# Mutations in a Nanobody Against a Rap1a Immunity Protein Domain-Containing Protein

The target is a bacterial Rap1a immunity protein domain-containing protein, and the sequence shown may be one domain of it.

Target sequence: MKQWIVRLVTAGSLLLPVTAMPLTQEDFLVKTTRDLLNLCSAAADDPMQKEATQMCHGYLIGAVHYHEAAVSLGRKRLVCFPNPAPSRNEAVAEYVQWAKARPQHMNELPVETEFRFLMEKWPCK

Starting nanobody, numbered sequentially from its first residue: DVQLQESGGGLVQAGGSLRLSCAASGSLDDMLVVGWWRQAPGKEREFVARIFADIITHLADSVKGRFTISIDSAENTLALQMNRLKPEDTAVYYCFAEDKGYYWGQGTQVTVSS

This is the structural model for those sequences.
Amino acid sequence: MKQWIVRLVTAGSLLLPVTAMPLTQEDFLVKTTRDLLNLCSAAADDPMQKEATQMCHGYLIGAVHYHEAAVSLGRKRLVCFPNPAPSRNEAVAEYVQWAKARPQHMNELPVETEFRFLMEKWPCK
Amino acid sequence: DVQLQESGGGLVQAGGSLRLSCAASGSLDDMLVVGWWRQAPGKEREFVARIFADIITHLADSVKGRFTISIDSAENTLALQMNRLKPEDTAVYYCFAEDKGYYWGQGTQVTVSS
Repeated sequence: MKQWIVRLVTAGSLLLPVTAMPLTQEDFLVKTTRDLLNLCSAAADDPMQKEATQMCHGYLIGAVHYHEAAVSLGRKRLVCFPNPAPSRNEAVAEYVQWAKARPQHMNELPVETEFRFLMEKWPCK
Repeated sequence: DVQLQESGGGLVQAGGSLRLSCAASGSLDDMLVVGWWRQAPGKEREFVARIFADIITHLADSVKGRFTISIDSAENTLALQMNRLKPEDTAVYYCFAEDKGYYWGQGTQVTVSS
């Protein structure tokens, strides 16, 4: 009867997964195009993903609404949207892809890169 | 081609003000971007201020609240009003414009003494 003699302690290597950094408070200040793209591209499992996506869409839509209001008061029109209007979800996704391909603009204001994209896609003739 | 010519640089005491001006051979109102960059000795050129599409103004954090950028459409000039100048603002200041190409002025020296 020798049931008490050996406890084997095996030291297993715990390989920690490489985790993506979560969204930060800085991203939600939306100072730069990089900040906005971090919001628009938030991972589906990020605990702040819903808030980030809503901020992304709200920012982009708000900038267009301000432009349209400014035009109605006599300011220069920068973008000539088609009729019928483009899908918002598709336009946002296209903006994100367009901006990610242009690292030279990452430190610009997000409204600047938004209008770079919109003016390129829907120029006024 | 757009040609840009800066003026208004010089020597000023810390806390003082200068107004830079940039004359352009093409209409500044038709540029996608107009702005100012600066380069201090031994450093890379850095962003100072810009106007995007004649509407959207962006200033670098280091100059926000002290510098103002504007276009005079009648004179077709770009201005940089620089207030509460610091020795750290000492640099060559370059006028910049963008349409399909990129255009730079020759630069104007700003020297801020203690």

All structures and binding outcomes below are computational predictions, read from a model's own scoring of the interface; none is a measurement.

## 1. Ala53 to Val and Ile55 to Phe

Variant Ala53 to Val with Ile55 to Phe: predicted affinity at parity with the starting nanobody, which remains the reference. Both positions lie in CDR2. Ala53 rests against target Leu78, and Val53 keeps that contact while reaching target Met119. Ile55 only grazes target Lys76 and Leu78, whereas Phe55 lies against target Tyr66 and Arg75. Elsewhere, binder Asp30 gains a salt bridge with target Lys76, and binder Arg50 loses its packing on target Glu112. The new contacts may be offset by that loss, though the model does not show this directly.

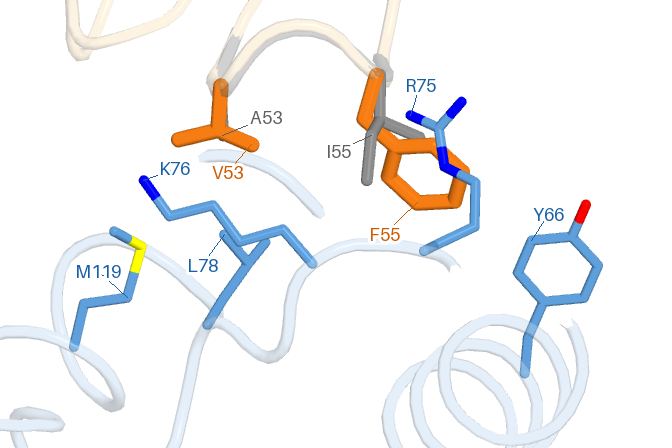
Close-up of Ala53 to Val and Ile55 to Phe, with the old side chains in gray, the new ones in orange and target residues Tyr66, Arg75, Lys76, Leu78 and Met119 in blue. These views use one predicted model apiece and draw its polar contacts as dashes; the description keeps to bonds found in a majority of the models.

## 2. Ile55 to Phe and Thr57 to Ile

Affinity annotation (Ile55 to Phe, Thr57 to Ile): a predicted improvement over the reference. Both mutations are carried forward. In CDR2, Phe55 again exchanges a glancing contact for packing on target Tyr66 and Arg75. The backbone of binder Asp54 also gains a hydrogen bond to target Arg75. Position 57 has only a slight contact with target Leu109, before and after. The broad aromatic face of Phe55 probably suits this patch better than Ile, but the two mutations arrive together and their shares cannot be separated.

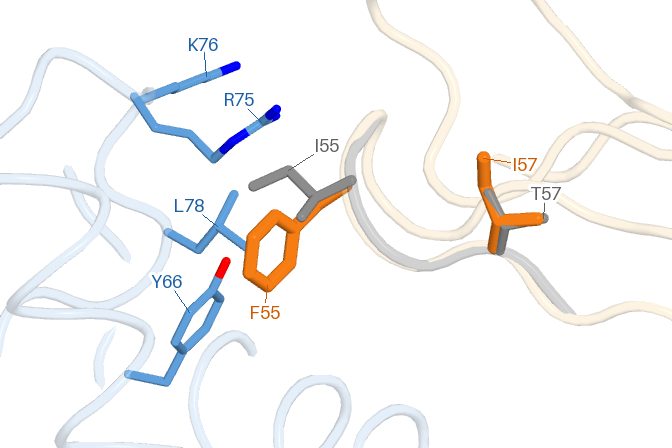
Close-up of Ile55 to Phe and Thr57 to Ile, with target residues Tyr66, Arg75, Lys76 and Leu78.

## 3. Leu32 to Tyr and Ile57 to Gln

Together, Leu32 to Tyr and Ile57 to Gln make binding much weaker in the model, so the reference stands. Leu32, in CDR1, packs against target Met119 on a helix. Tyr32 keeps only a light touch there and on target Arg116. In CDR2, Gln57 loses the slight contact that Ile57 has with target Leu109. Both mutations bring polarity to spots where the reference has a purely hydrophobic side chain, which may explain the drop. This mutant cannot say which one matters more.

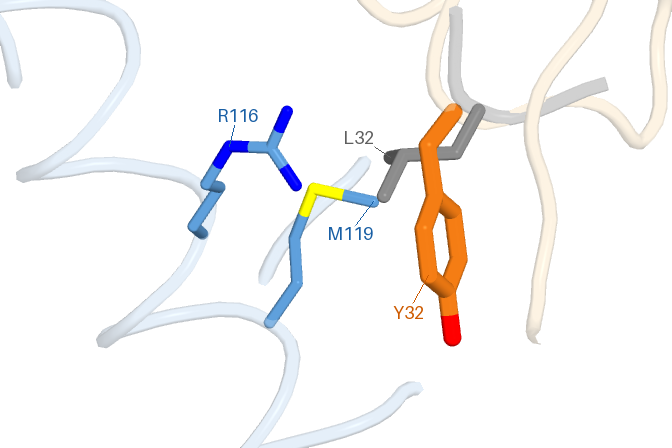
Close-up of Leu32 to Tyr, with target residues Arg116 and Met119.

## 4. Phe52 to Asn and Phe55 to Asp

Looking at Phe52 to Asn with Phe55 to Asp, the predicted binding verdict is strongly unfavorable, and the reference is kept. In CDR2, Phe52 covers target Glu112, Phe115, Arg116 and Met119, all on helices, while Phe55 lies on target Tyr66 and Arg75. With both replaced, the model no longer places the binder reliably, so no new contacts can be read. Asn and Asp are small and polar, and presumably cannot replace the hydrophobic surface of two aromatic rings. The loss belongs to the pair.

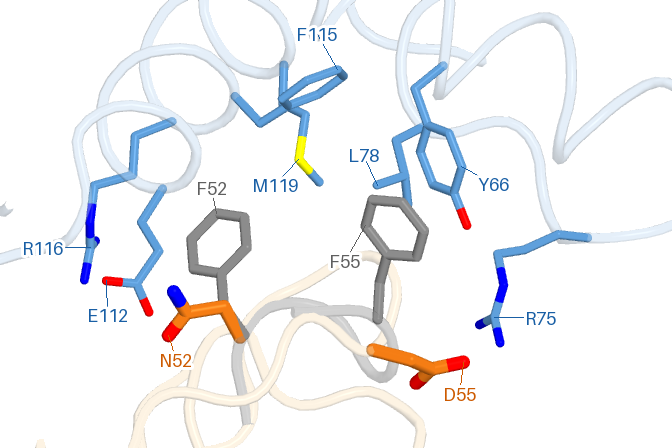
Close-up of Phe52 to Asn and Phe55 to Asp, with the variant laid onto the earlier design's pose and target residues Tyr66, Arg75, Leu78, Glu112, Phe115, Arg116 and Met119.

## 5. Phe52 to Tyr and Ile57 to Leu

Adding Phe52 to Tyr and Ile57 to Leu to the binder should make binding much weaker, according to the model. The reference is unchanged. Phe52 sits on the target's helical surface at Glu112, Phe115, Arg116 and Met119, while Ile57 merely brushes target Leu109. Once again the mutant has no dependable predicted placement. Tyr retains the aromatic ring of Phe but adds a polar hydroxyl, which may be unwelcome in this largely hydrophobic contact. Because Leu57 changes at the same time, that remains a suggestion.

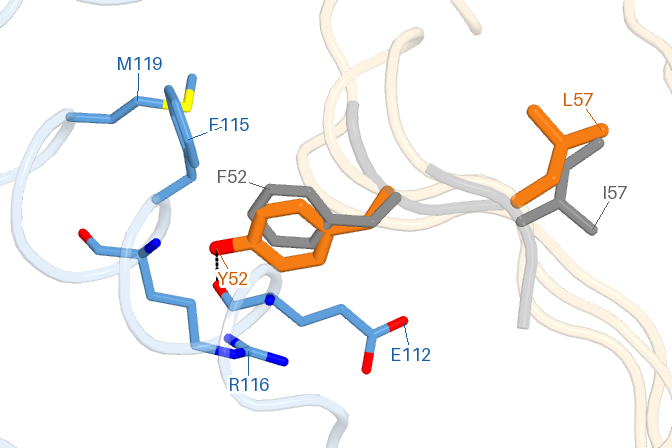
Close-up of Phe52 to Tyr and Ile57 to Leu, with target residues Glu112, Phe115, Arg116 and Met119.

## 6. Asp54 to Tyr

Predicted affinity of the binder for the target following Asp54 to Tyr, with the reference as the comparison, decreases. The mutation is not kept. In the reference, the backbone of Asp54, in CDR2, makes a hydrogen bond to target Arg75. Tyr54 instead packs on target Arg75, Lys76 and Leu78, and its side chain forms a hydrogen bond to the backbone of Lys76. On paper this is a richer set of contacts, so the contacts do not explain the decline. More contact at one position need not mean a better predicted interface.

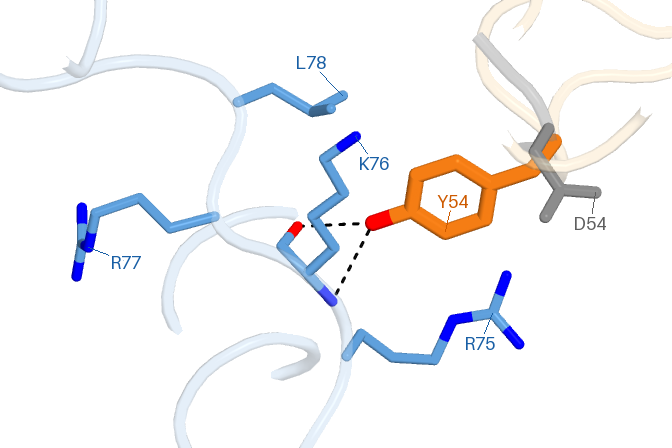
Close-up of Asp54 to Tyr, with target residues Arg75, Lys76, Arg77 and Leu78.

## 7. Arg50 to His

Variant Arg50 to His: predicted affinity gain. This mutant becomes the reference. Arg50, in CDR2, packs on target Glu112 and forms a salt bridge with it. His50 still packs there, but holds Glu112 through a hydrogen bond instead. Nearby, binder His58 gains packing on target Glu108, while the Asp54 backbone loses its hydrogen bond to target Arg75. The smaller His may fit this spot more comfortably while still offering Glu112 a polar partner. As a single mutation, the gain can be assigned to it.

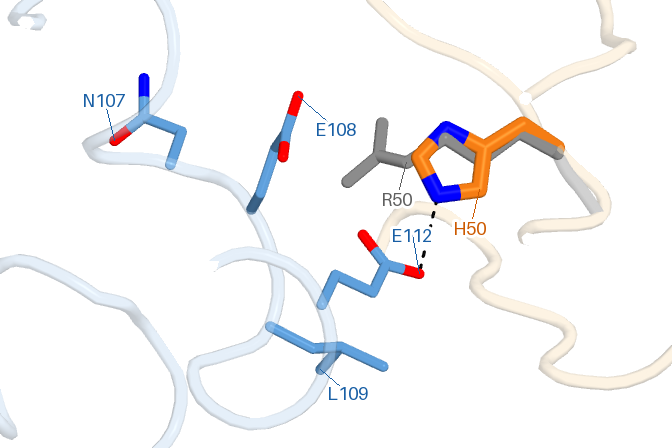
Close-up of Arg50 to His, with target residues Asn107, Glu108, Leu109 and Glu112.

## 8. Ile57 to Val

Affinity annotation (Ile57 to Val): no predicted departure from the reference, which therefore stays as it is. Position 57, near the end of CDR2, has only a faint contact with target Leu109, and Val57 keeps that same faint contact. Ile and Val are both branched, hydrophobic side chains differing by a single carbon. With so little of the side chain engaged, the small trim plausibly costs nothing.

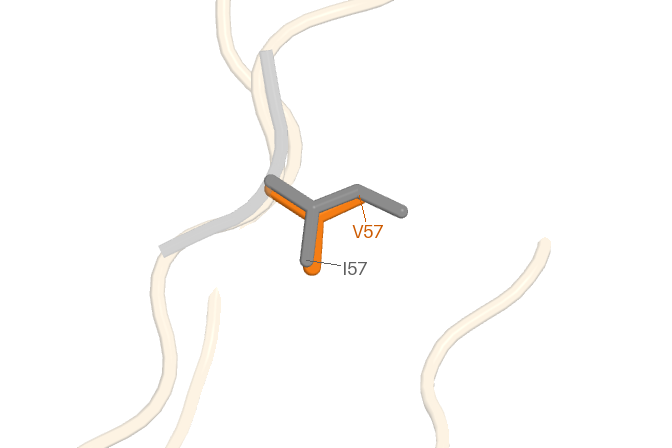
Close-up of Ile57 to Val, where no target residue is close enough to be drawn.

## 9. Phe52 to Tyr and Ala53 to Asn

Phe52 to Tyr with Ala53 to Asn makes predicted binding much weaker, and neither mutation is retained. In the current reference, Phe52 packs on target Glu112, Phe115 and Arg116, and Ala53 lies against target Leu78. The mutant has no placement the model trusts, so both sets of contacts go unconfirmed. Each mutation adds a polar group to a side chain that meets hydrophobic target surface, a likely though unproven source of the loss. Tyr52 has again come with a partner, so its own effect is still not isolated.

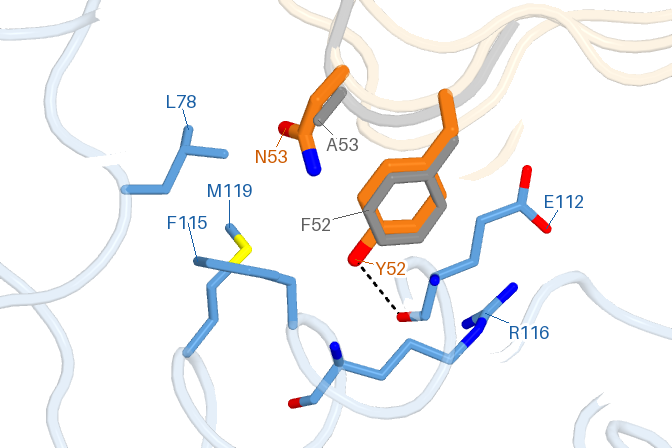
Close-up of Phe52 to Tyr and Ala53 to Asn, with target residues Leu78, Glu112, Phe115, Arg116 and Met119.

## 10. Ala53 to Val and Asp54 to Gly

Looking at Ala53 to Val with Asp54 to Gly, the predicted binding verdict is favorable. Both mutations are carried into a new reference. Val53 keeps the packing of Ala53 on target Leu78 and extends to target Met119, bridging a loop residue and a helix residue. Position 54 has no steady target contact either as Asp or as Gly. The larger hydrophobic side chain of Val probably helps, but Gly54 could contribute in ways the contacts do not reveal, so the gain is shared.

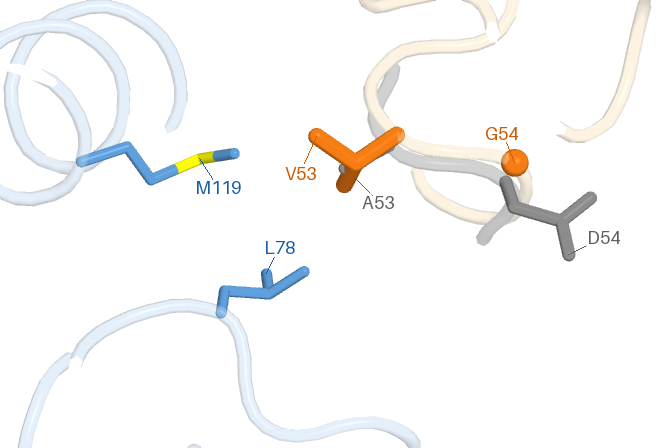
Close-up of Ala53 to Val and Asp54 to Gly, with target residues Leu78 and Met119.

## 11. Phe52 to His and Ile56 to Lys

Adding Phe52 to His and Ile56 to Lys to the binder should make binding much weaker, the model indicates. The reference is retained. Phe52 packs on target Glu112, Phe115 and Arg116, and Ile56, also in CDR2, packs on target Val111 and Glu112. After the double mutation, the predicted placement is not reliable enough to read contacts from. Exchanging two hydrophobic side chains for a polar one and a charged one probably undermines this surface, though the individual costs are unknown.

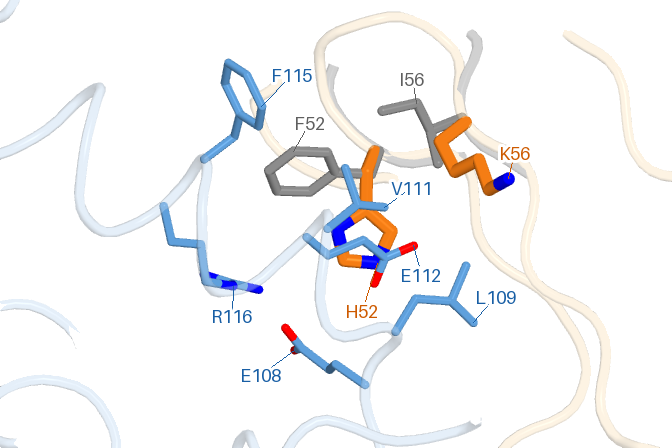
Close-up of Phe52 to His and Ile56 to Lys, with the variant laid onto the earlier design's pose and target residues Glu108, Leu109, Val111, Glu112, Phe115 and Arg116.

## 12. Val53 to Ala and Tyr102 to Phe

Predicted affinity for the target following Val53 to Ala and Tyr102 to Phe, measured against the reference, decreases. Neither mutation is adopted. Ala53 still touches target Leu78 but gives up target Met119. Tyr102, in CDR3, has no steady target contact, and neither does Phe102. The lost hydrophobic contact at position 53 is the only visible change, and so a reasonable suspect. An indirect effect of Phe102 cannot be excluded.

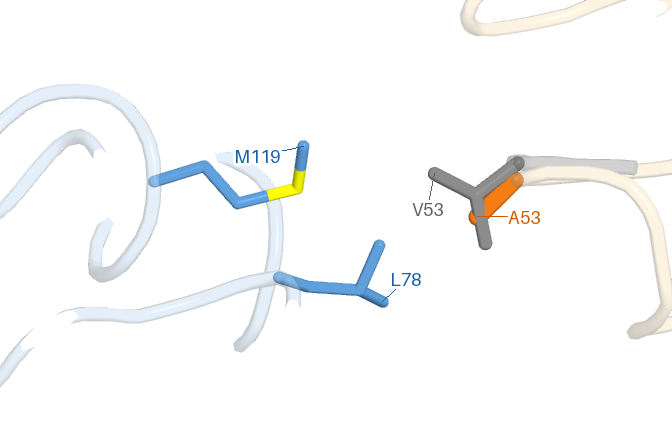
Close-up of Val53 to Ala, with target residues Leu78 and Met119.

## 13. Val53 to Trp and His58 to Phe

Variant Val53 to Trp with His58 to Phe: large predicted affinity loss. The reference remains in place. Trp53 packs on target His67, Ala70, Arg75 and Leu78, and its side chain makes a hydrogen bond to the backbone of Lys76, but contact with target Met119 disappears. His58 packs on target Glu108 and Leu109, whereas Phe58 just skims Asn107 and Glu112. Binder Phe55 gains target Tyr66, and binder Phe52 loses target Arg116. Trp is far bulkier than Val and may disturb its neighbors, but the weakened contact at position 58 could matter as much.

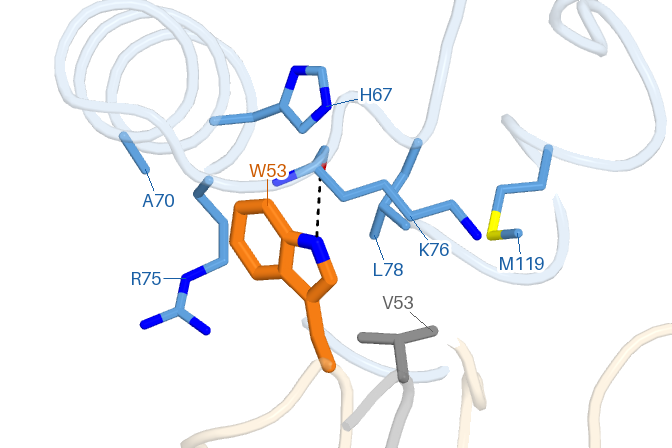
Close-up of Val53 to Trp, with target residues His67, Ala70, Arg75, Lys76, Leu78 and Met119.

## 14. Ile57 to Val

Affinity annotation (Ile57 to Val, now in the Val53 and Gly54 background): no predicted departure from the reference, which keeps Ile57. The side chain has the same marginal contact with target Leu109 before and after. The two residues are alike in shape and hydrophobicity, and the position seems too peripheral for the difference to register.

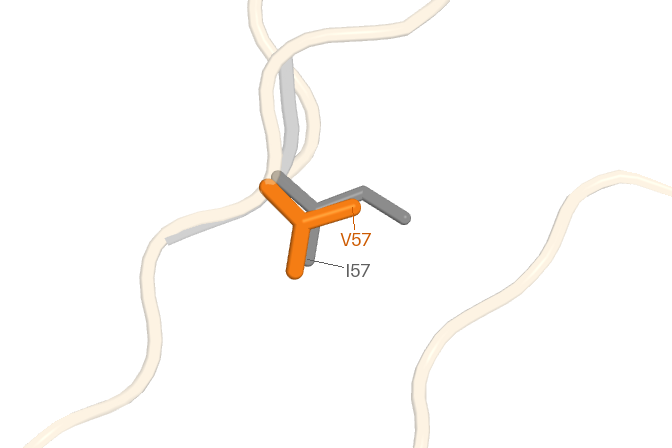
Close-up of Ile57 to Val in the later background, where no target residue is close enough to be drawn.

## 15. Val53 to Ala and Ile56 to Leu

Val53 to Ala with Ile56 to Leu makes binding weaker, by the model's estimate, and the reference is unchanged. Ala53 keeps target Leu78 but loses target Met119. Leu56 stays on target Val111 but no longer packs on target Glu112. Both positions remain hydrophobic, so the decline probably reflects reduced contact rather than a clash of polarity. How it divides between the two mutations is unresolved.

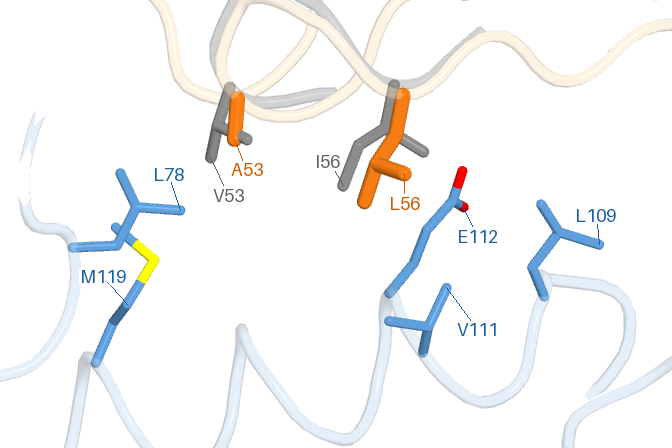
Close-up of Val53 to Ala and Ile56 to Leu, with target residues Leu78, Leu109, Val111, Glu112 and Met119.

## 16. Leu32 to Tyr

Looking at Leu32 to Tyr alone, the predicted binding verdict is strongly unfavorable, and Leu32 stays in the reference. Tyr32 packs on target Met119 just as Leu32 does, so the listed contacts do not account for the size of the loss. Tyr is larger and carries a hydroxyl, and either feature may sit poorly in this CDR1 position. With no second mutation present, the penalty belongs to this change.

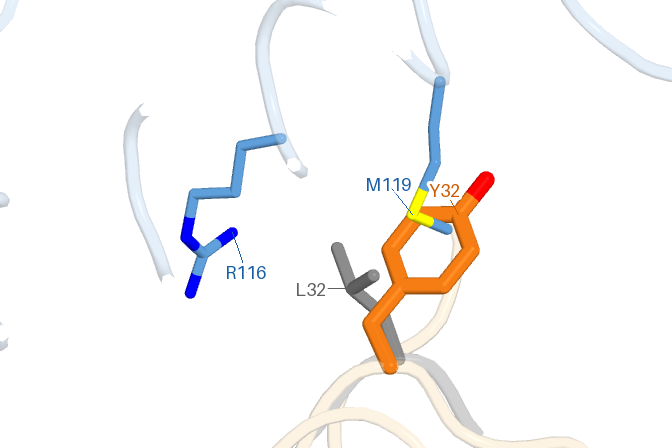
Close-up of Leu32 to Tyr, with target residues Arg116 and Met119.

## 17. Val53 to Asp and Phe55 to Asp

Adding Val53 to Asp and Phe55 to Asp to the binder should make binding much weaker, again by prediction. The reference is kept. Val53 packs on target Leu78 and Met119, and Phe55 packs on target Arg75. An acidic residue near Arg75 might look attractive on charge alone, yet the mutant gives no trustworthy placement. Losing two hydrophobic side chains at once probably outweighs any such attraction, although the pair does not show which loss dominates.

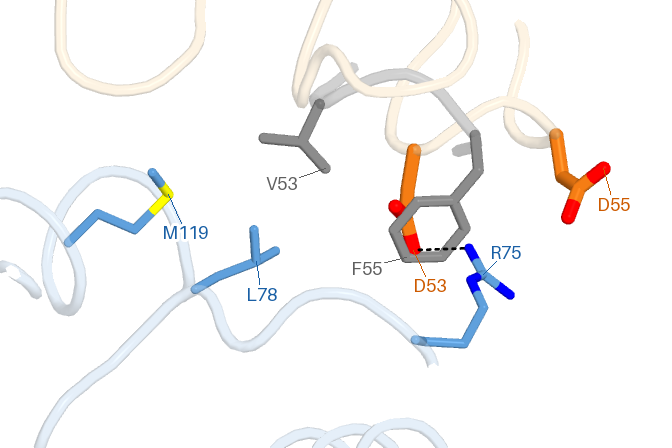
Close-up of Val53 to Asp and Phe55 to Asp, with target residues Arg75, Leu78 and Met119.

## The best design

The best design is the mutant from section 10. It differs from the starting nanobody by Arg50 to His, Ala53 to Val, Asp54 to Gly, Ile55 to Phe and Thr57 to Ile, and its predicted affinity is much stronger than the start's. The model is confident of its interface.

Final nanobody sequence: DVQLQESGGGLVQAGGSLRLSCAASGSLDDMLVVGWWRQAPGKEREFVAHIFVGFIIHLADSVKGRFTISIDSAENTLALQMNRLKPEDTAVYYCFAEDKGYYWGQGTQVTVSS

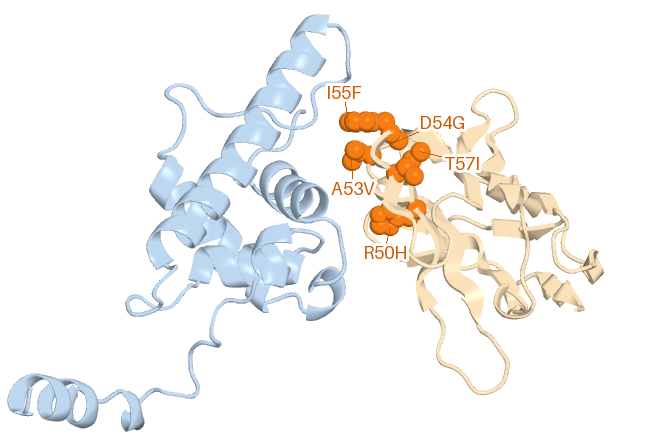
The whole final complex, with the target in pale blue, the binder in pale orange and the side chains that differ from the start as orange spheres.

## What this target wants from a binder

The predictions favor a mostly hydrophobic CDR2 surface laid across the target's helical residues Val111, Glu112, Phe115, Arg116 and Met119 and its loop residues Arg75 and Leu78.

Position 52 appears to want Phe: every mutant with Asn, Tyr or His there is predicted to be much weaker, though always alongside a second mutation. Position 53 seems to favor a mid-sized hydrophobic residue. Val touches both Leu78 and Met119, while mutants carrying Ala, Trp or Asp in its place do worse, again in pairs. Position 55 favors Phe near Arg75, and both mutants with Asp there fall sharply. Position 56 looks best as Ile, with Leu and Lys tested only in combinations.

Position 32 calls for Leu, and here the evidence is cleaner, because Tyr alone brings a large predicted loss. At position 50, His is favored over Arg as a polar partner for Glu112, also from a single mutation. His58 packs on Glu108 and Leu109 and is best left alone on present evidence. Glu98, in CDR3, holds a salt bridge with Arg116 and was never varied.

Position 57 tolerates Ile or Val equally. At position 54, Tyr is disfavored despite its added contacts, and Gly is acceptable alongside Val53.

What to avoid, then, is polar or charged side chains at the hydrophobic positions, and bulk added merely to collect contacts.